The target is a DUF3024 domain-containing protein.

Target sequence: MAPWVYDPQSGGVKIPPRIFDEICKKAEIFASSRAWYPKTQLKLRFKSQFCYVDTFEEGDLRLMPLCRLRHFNQERWSFAVFTYGNERYEPCWFPDGKSEGTLEAALEVCEQFIV

Starting antibody Fv, with VH and VL each numbered sequentially: VH: EVQLQESGPSLVKPSQTLSLTCSVTGDSITSYLWSWIRKFPGNKLEYMGYIFSEDFADYHPSLKSRISITRDTSKNQYYLQLNSVTTEDTATYYCARGGFDYWGQGTSVTVSS VL: DIVLTQSPATLSVTPGDSVSLSCRASQSVSRYLHWYQQKSHESPRLLIKYGSELESGIPSRFSGSGSGTDFTLSINSVETEDFGMYFCQQASPFLSTFGGGTKLEIK

Structure prediction before any mutation:
Amino acid sequence: MAPWVYDPQSGGVKIPPRIFDEICKKAEIFASSRAWYPKTQLKLRFKSQFCYVDTFEEGDLRLMPLCRLRHFNQERWSFAVFTYGNERYEPCWFPDGKSEGTLEAALEVCEQFIV
Amino acid sequence: EVQLQESGPSLVKPSQTLSLTCSVTGDSITSYLWSWIRKFPGNKLEYMGYIFSEDFADYHPSLKSRISITRDTSKNQYYLQLNSVTTEDTATYYCARGGFDYWGQGTSVTVSS
Amino acid sequence: DIVLTQSPATLSVTPGDSVSLSCRASQSVSRYLHWYQQKSHESPRLLIKYGSELESGIPSRFSGSGSGTDFTLSINSVETEDFGMYFCQQASPFLSTFGGGTKLEIK
């Protein structure tokens, strides 16, 4: 029997509703510093351990999936990028190959996929 | 300190399966993606593929029909299997951490009858 | 599939010269381009990550520039230990690829 090993690509911890606003603020602060902002903006949705991040353009009601963030705590996230060719969220890594990192670091990788 | 060490046969016959092990110390293999890379006799490097979780690995398109990369988190090891080898698979094989800051020493594999 | 084209294939120089090595990608890789040195019988050694970030422990005579499709590795005042192969690698979030390499050799 193999010993239990923590794996950032599985499981996660339900995001407490009391921190939703803080997570949204972190995402807005990140976005406000980027060249694509404000023409493209982020919209967050929460479901259990996941925060889904969609993009939209000013004046457009259509939401475009960007990524899904998996919560372990406020400083530890893993993520998946929505791929339009396969129409699914596929696991992704941080720039140094790490499986987990901060919310802002995940968004920095994901922004290259903004359409 | 992170260390990677390749192990496996140095000689494999054509049409057989090449199996290599990368043993990792100083880090947990669940903390990064892990890669296999090979260098051909002409000094060309080929990124063969990676493993990121038990359910997610991806491979160079030219190898996809005959390659498998797997891991065993309890042993802190990951593996390369390359089926149906030919003499064109003769190379030095490296394992590497996803940030490519740590590489194994490499293991030379010759495919010949 | 992202093809990386390195030029020149071979660069012959005298120690003390300054040189630039080119890596061109078939499509944009943003800043996700790394540079490696590989000497005979050694594993590749990471020099520059993300186009321009110098890896810890690498001499400051090495530098990287570029983004998108055109990247340059520069060596200011080549030293005798710098001779060997140099590779670029794109490390975007998908499948990575390597360039064909540039051999830096003594004139």
């Amino acid at each position: 029997m193999a010993p239990w090993v923590y794996d950032p690509q599985s499981g996660g911890v339900k995001i407490p509703p009391r921190i939703f606003d803080e997570i949204c603020k972190k995402a807005e602060i990140f976005a406000s510093s980027r060249a694509w902002y404000p023409k493209t903006q982020l919209k967050l949705r929460f479901k259990s351990q996941f925060c889904y991040v969609d993009t939209f353009e000013e004046g457009d009601l259509r939401l475009m999936p960007l990524c899904r963030l998996r919560h372990f705590n406020q400083e530890r996230w893993s993520f998946a990028v929505f791929t339009y060719g396969n129409e699914r969220y596929e696991p992704c890594w941080f720039p140094d190959g790490k499986s987990e990192g901060t919310l802002e670091a995940a968004l920095e990788v994901c922004e290259q996929f903004i359409v | 300190e992170v260390q990677l060490q390749e192990s496996g046969p140095s000689l494999v016959k054509p049409s057989q399966t090449l199996s290599l092990t990368c043993s990792v110390t100083g880090d947990s293999i669940t903390s990064y993606l892990w890669s296999w890379i090979r260098k051909f006799p002409g000094n060309k490097l080929e990124y063969m593929g990676y493993i990121f979780s038990e359910d997610f690995a991806d491979y160079h398109p030219s190898l996809k029909s005959r390659i498998s990369i797997t891991r065993d988190t309890s042993k802190n090891q990951y593996y390369l299997q390359l089926n149906s080898v030919t003499t064109e698979d003769t190379a030095t094989y490296y394992c590497a951490r996803g940030g490519f800051d740590y590489w194994g020493q490499g293991t030379s594999v010759t495919v010949s009858s | 599939d992202i093809v990386l084209t390195q030029s020149p294939a071979t660069l012959s120089v005298t120690p003390g010269d300054s040189v630039s090595l080119s890596c061109r990608a078939s499509q944009s890789v943003s800043r996700y381009l790394h540079w490696y040195q590989q000497k005979s019988h050694e594993s590749p050694r990471l020099l520059i990550k993300y186009g321009s970030e110098l890896e810890s422990g690498i001499p400051s005579r090495f530098s990287g520039s570029g983004s998108g499709t055109d990247f340059t590795l520069s060596i200011n005042s080549v030293e005798t230990e710098d001779f060997g192969m140099y590779f670029c690698q794109q490390a975007s979030p998908f499948l990575s690829t390597f360039g064909g390499g540039t051999k830096l050799e003594i004139k």

All structures and binding outcomes here are computed predictions, not assay measurements.

## Variant 1

With VH Y50R + VH E54K, predicted binding goes down sharply. In the baseline, VH Y50 rests against target W93, while VH E54 sits near the like-charged target D7. Lysine could relieve that repulsion, but arginine removes an aromatic partner for the tryptophan. No reliable pose emerges to separate these effects.

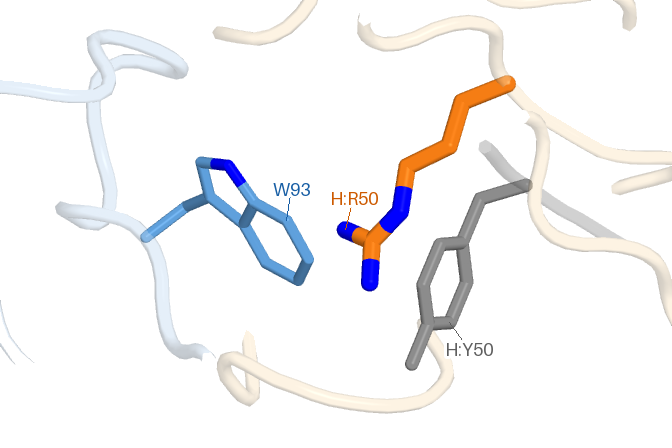
VH Y50R beside target W93, with the old side chain gray, the new one orange and the target blue. Dashes in these pictures mark polar contacts in a single prediction; the text follows the consensus of the predictions, so the two can differ.

## Variant 2

The modelled outcome of VH Y32W + VL Y32S is a greatly destabilized complex. VH Y32 lies along target loop residues D96, G97 and K98, and VL Y32 meets target Q112. Tryptophan may crowd the loop and serine may leave a gap, though the variant cannot be placed with confidence.

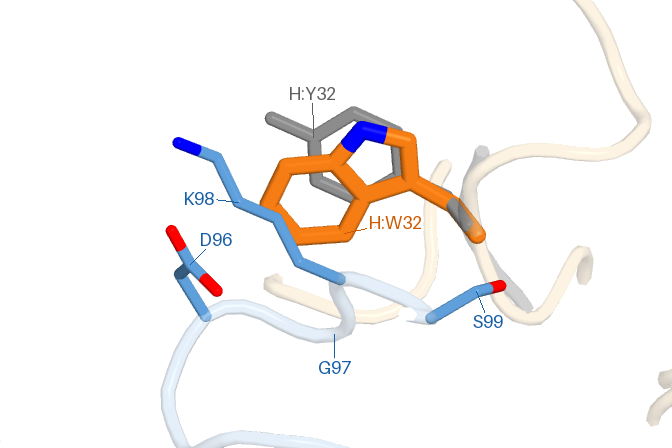
VH Y32W, laid onto the baseline pose, with target D96 to S99.

## Variant 3

VH F52M + VL P93A is predicted to be a strongly affinity-reducing change. VH F52 nestles among target Q9, P91, C92, W93 and S99, while VL P93 touches target Q112 and F113. The new pose is uncertain, but giving up both rings plausibly loosens the fit.

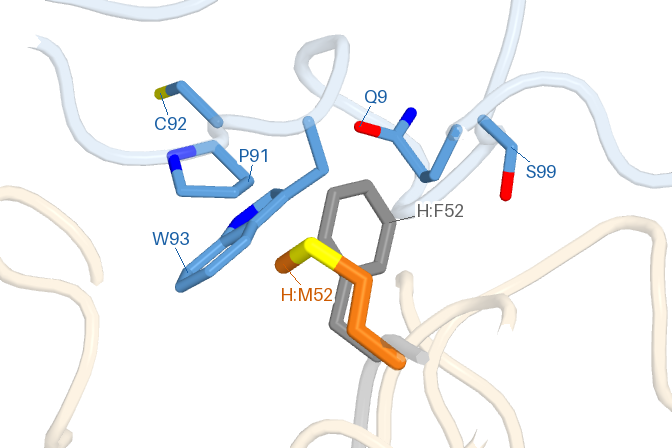
VH F52M, laid onto the baseline pose, with target Q9, P91, C92, W93 and S99.

## Variant 4

Computed binding after VH Y32L + VH S53Y is far worse than the baseline's. Leucine replaces the flat ring along target D96 to K98, and a bulky tyrosine replaces the serine beside target Q9. Without a dependable structure, either could be responsible.

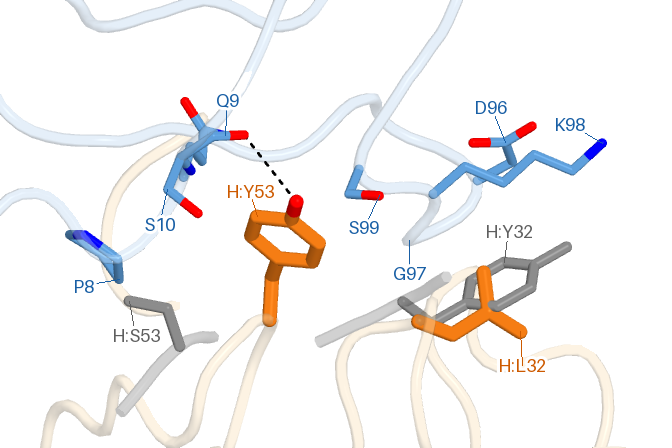
VH Y32L + VH S53Y with target P8 to S10 and D96 to S99.

## Variant 5

All told, VL S30R + VL Y32F + VL G51A is expected to bind more weakly. Of the original residues, only VL Y32 steadily contacts the target, at Q112. Its hydroxyl may matter, but the new pose is unresolved and the old contacts do not explain the loss. The starting design remains the baseline.

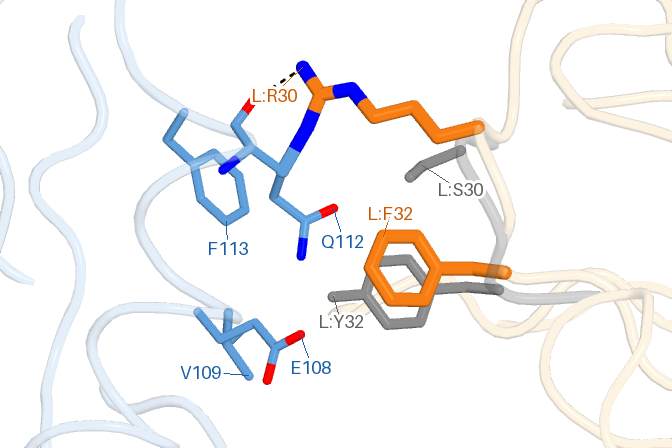
VL Y32F + VL S30R with target E108, V109, Q112 and F113.

## Variant 6

Per the model, VH F52L + VH F56Y boosts affinity. VH Y56 keeps the packing against target P91 and adds a hydrogen bond to target E90. The smaller VH L52 retains target Q9, P91 and W93 but loses C92 and S99. The new bond may outweigh that lost packing, and both swaps enter the baseline.

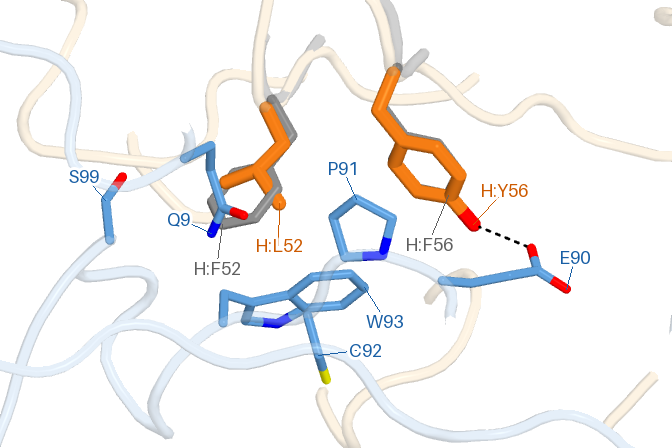
VH F52L + VH F56Y with target Q9, E90 to W93 and S99.

## Variant 7

With VH L52F + VH G99V, predicted binding goes up. The restored phenylalanine recovers target C92 and S99. Where the baseline's glycine has no steady contact, VH V99 leans on target D96 and forms a backbone hydrogen bond with it. Glycine makes that bond in the starting design, so it does not require valine. Fuller packing may explain the gain, and both swaps carry forward.

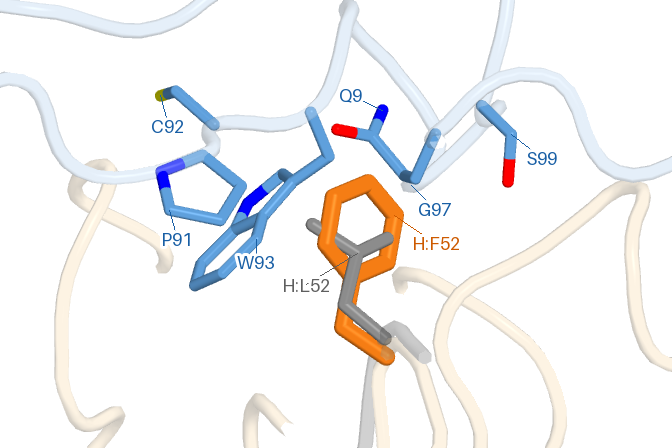
VH L52F with target Q9, P91 to W93, G97 and S99.

## Variant 8

The computed outcome of VH S31T + VH Y32P is a much less stable complex. Both original residues hydrogen-bond to target S99 through their backbones. Proline restricts the backbone and removes the aromatic ring beside target G97 and K98, so it may disrupt this stretch, although no trustworthy pose confirms that.

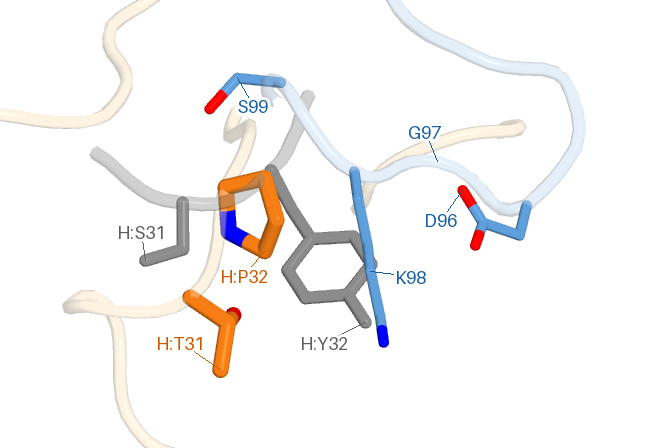
VH S31T + VH Y32P with target D96 to S99.

## Variant 9

VH F52V + VL Y32N is modelled as a large affinity-reducing change. Valine is probably too short to span target Q9, P91 and W93 as phenylalanine does, and asparagine offers target Q112 less surface than tyrosine. The new contacts remain uncertain.

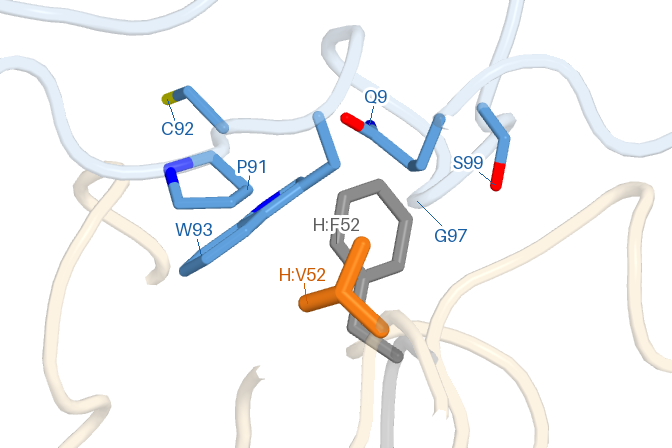
VH F52V with target Q9, P91 to W93, G97 and S99.

## Variant 10

Predicted binding after VH S53A + VH Y56G + VL S92T is far worse than the baseline's. Neither serine steadily touches the target in this baseline, whereas VH Y56 covers target P91. Losing that ring is a likely cause, but the swap is not isolated and no pose is firmly established.

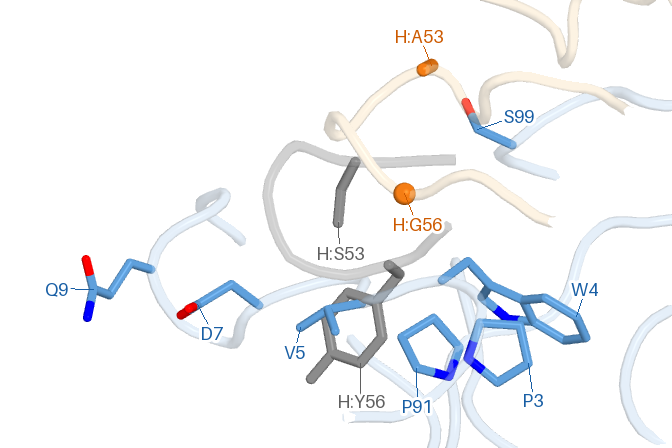
VH Y56G + VH S53A with target residues including D7, Q9 and P91.

## Variant 11

All told, VH Y32I + VH Y50H is expected to bind much more weakly. VH H50 still meets target W93. VH I32 keeps target G97 and K98 but loses the backbone hydrogen bond to target S99. Nearby, VH T30 loses its contacts with target Y6, D7 and S99. This suggests a shifted binder loop, which new VL contacts with target E108 and V109 do not offset.

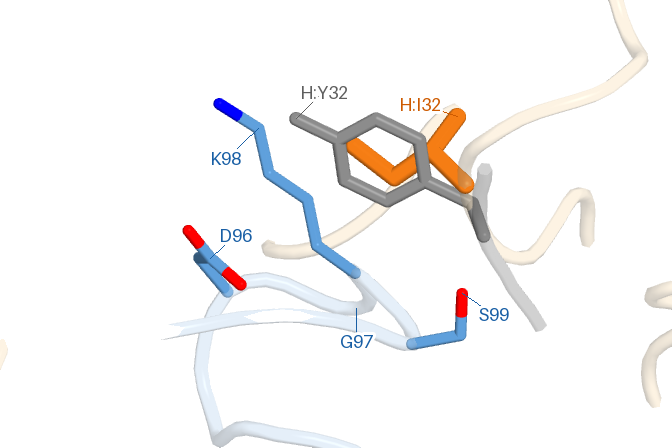
VH Y32I with target D96 to S99.

## Variant 12

Per the model, VH E54G + VH D58R + VL S96F greatly boosts affinity. VH G54 removes the negative charge near target D7 and hydrogen-bonds to it through the backbone, while neighbouring VH S53 gains bonds to target D7 and Q9.

The other swaps engage previously idle positions: VH R58 forms a salt bridge with target E90, and VL F96 settles against target W93. Better charge matching and aromatic packing may both contribute. All three swaps join the baseline.

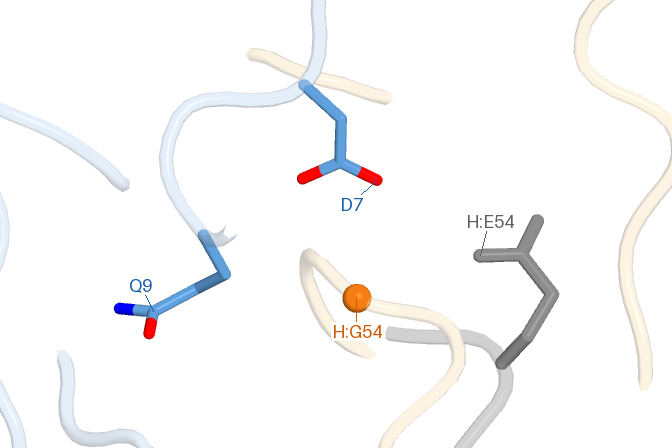
VH E54G with target D7 and Q9, the old binder laid onto the new pose.

## Variant 13

With VH S31D + VL F94Y, predicted binding goes down. VH D31 preserves the backbone bonds to target S99. In the baseline, VL F94 fits among target V81, T83, E90, C92, W93 and F113, but tyrosine keeps only T83 and F113. Its hydroxyl may be unwelcome in this largely nonpolar patch.

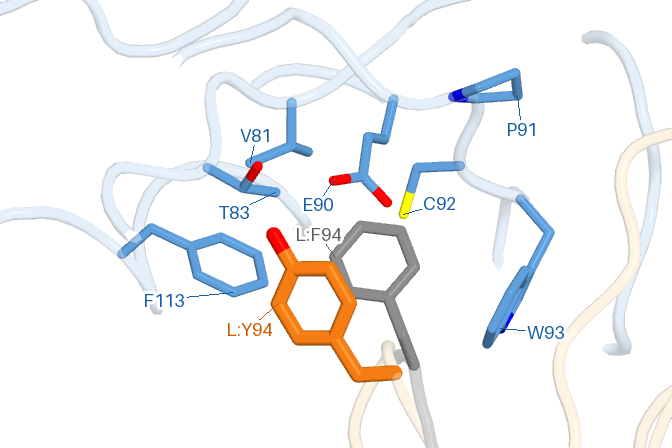
VL F94Y with target V81, T83, E90 to W93 and F113.

## Variant 14

The modelled outcome of VH F52L + VH Y56F + VH V99G is a destabilized complex. VH L52 loses target Q9, C92 and S99, and VH F56, lacking a hydroxyl, loses target E90. VH G99 regains a backbone bond to target D96, which valine only grazes in this baseline, but that apparently does not compensate.

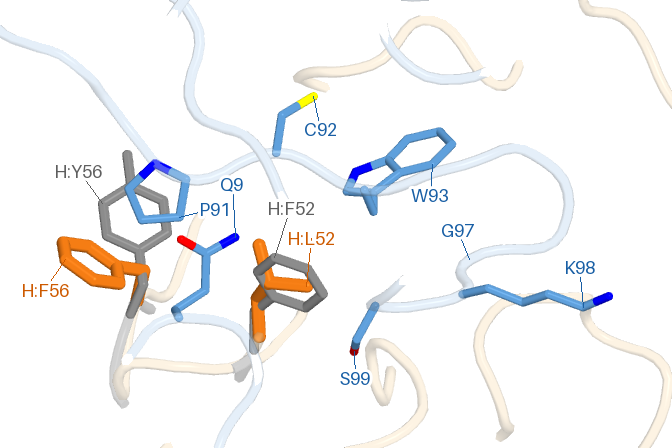
VH F52L + VH Y56F with target Q9, P91 to W93 and G97 to S99.

## Variant 15

All told, VH S31L + VH G98K + VL F94H is predicted to bind far more weakly. VH L31 gains target Y6 and P8, and VH K98 rests on target D96. However, the more polar VL H94 leaves the patch around target W93 and only brushes Q112. VH R58 also loses its salt bridge, and VH Y32 loses target D96 and G97. These losses probably outweigh the gains.

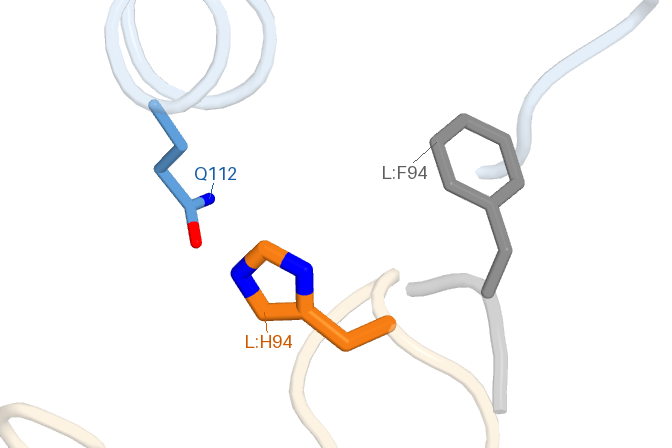
VL F94H with target Q112, the old binder laid onto the new pose.

## What the predictions favor

The best design is variant 12, predicted to bind far better than the start. It carries VH E54G + VH F56Y + VH D58R + VH G99V + VL S96F.

Final sequence: VH: EVQLQESGPSLVKPSQTLSLTCSVTGDSITSYLWSWIRKFPGNKLEYMGYIFSGDYARYHPSLKSRISITRDTSKNQYYLQLNSVTTEDTATYYCARGVFDYWGQGTSVTVSS VL: DIVLTQSPATLSVTPGDSVSLSCRASQSVSRYLHWYQQKSHESPRLLIKYGSELESGIPSRFSGSGSGTDFTLSINSVETEDFGMYFCQQASPFLFTFGGGTKLEIK

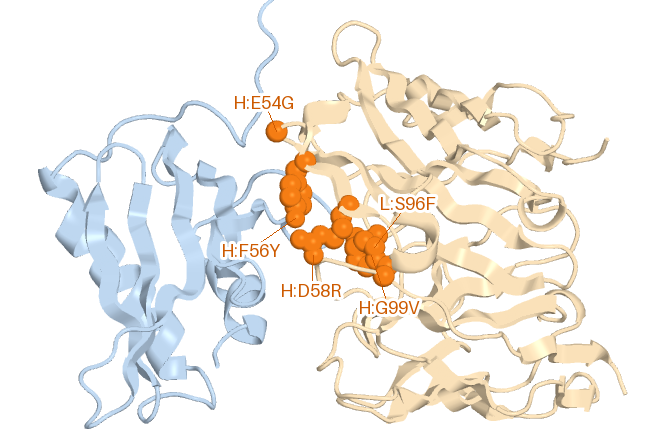
The final complex, with the target pale blue, the binder pale orange and side chains that differ from the start as orange spheres.

Because every variant combines swaps, preferences at single positions are inferences. Around target P91 and W93, the predictions favor aromatic packing from VH Y50, VH F52, VL F94 and VL F96. Leucine can be tolerated at VH 52 but covers less of the target.

Acidic target residues favor positive charges and hydrogen-bond donors. Target E90 pairs with VH Y56 and VH R58, target D96 with VL K49, and target E108 with VL R31. Target D7 suits VH R71 together with the small, uncharged VH S53 and VH G54.

The predictions also favor keeping the backbone bonds from VH T30, VH S31 and VH L33 to the target's G97 to S99 loop, with VH Y32 lying alongside and VL Y32 against target Q112. They disfavor replacing either tyrosine, placing an acid near target D7, shrinking VH 52 or VH 56 to small residues, and adding polarity at VL 94.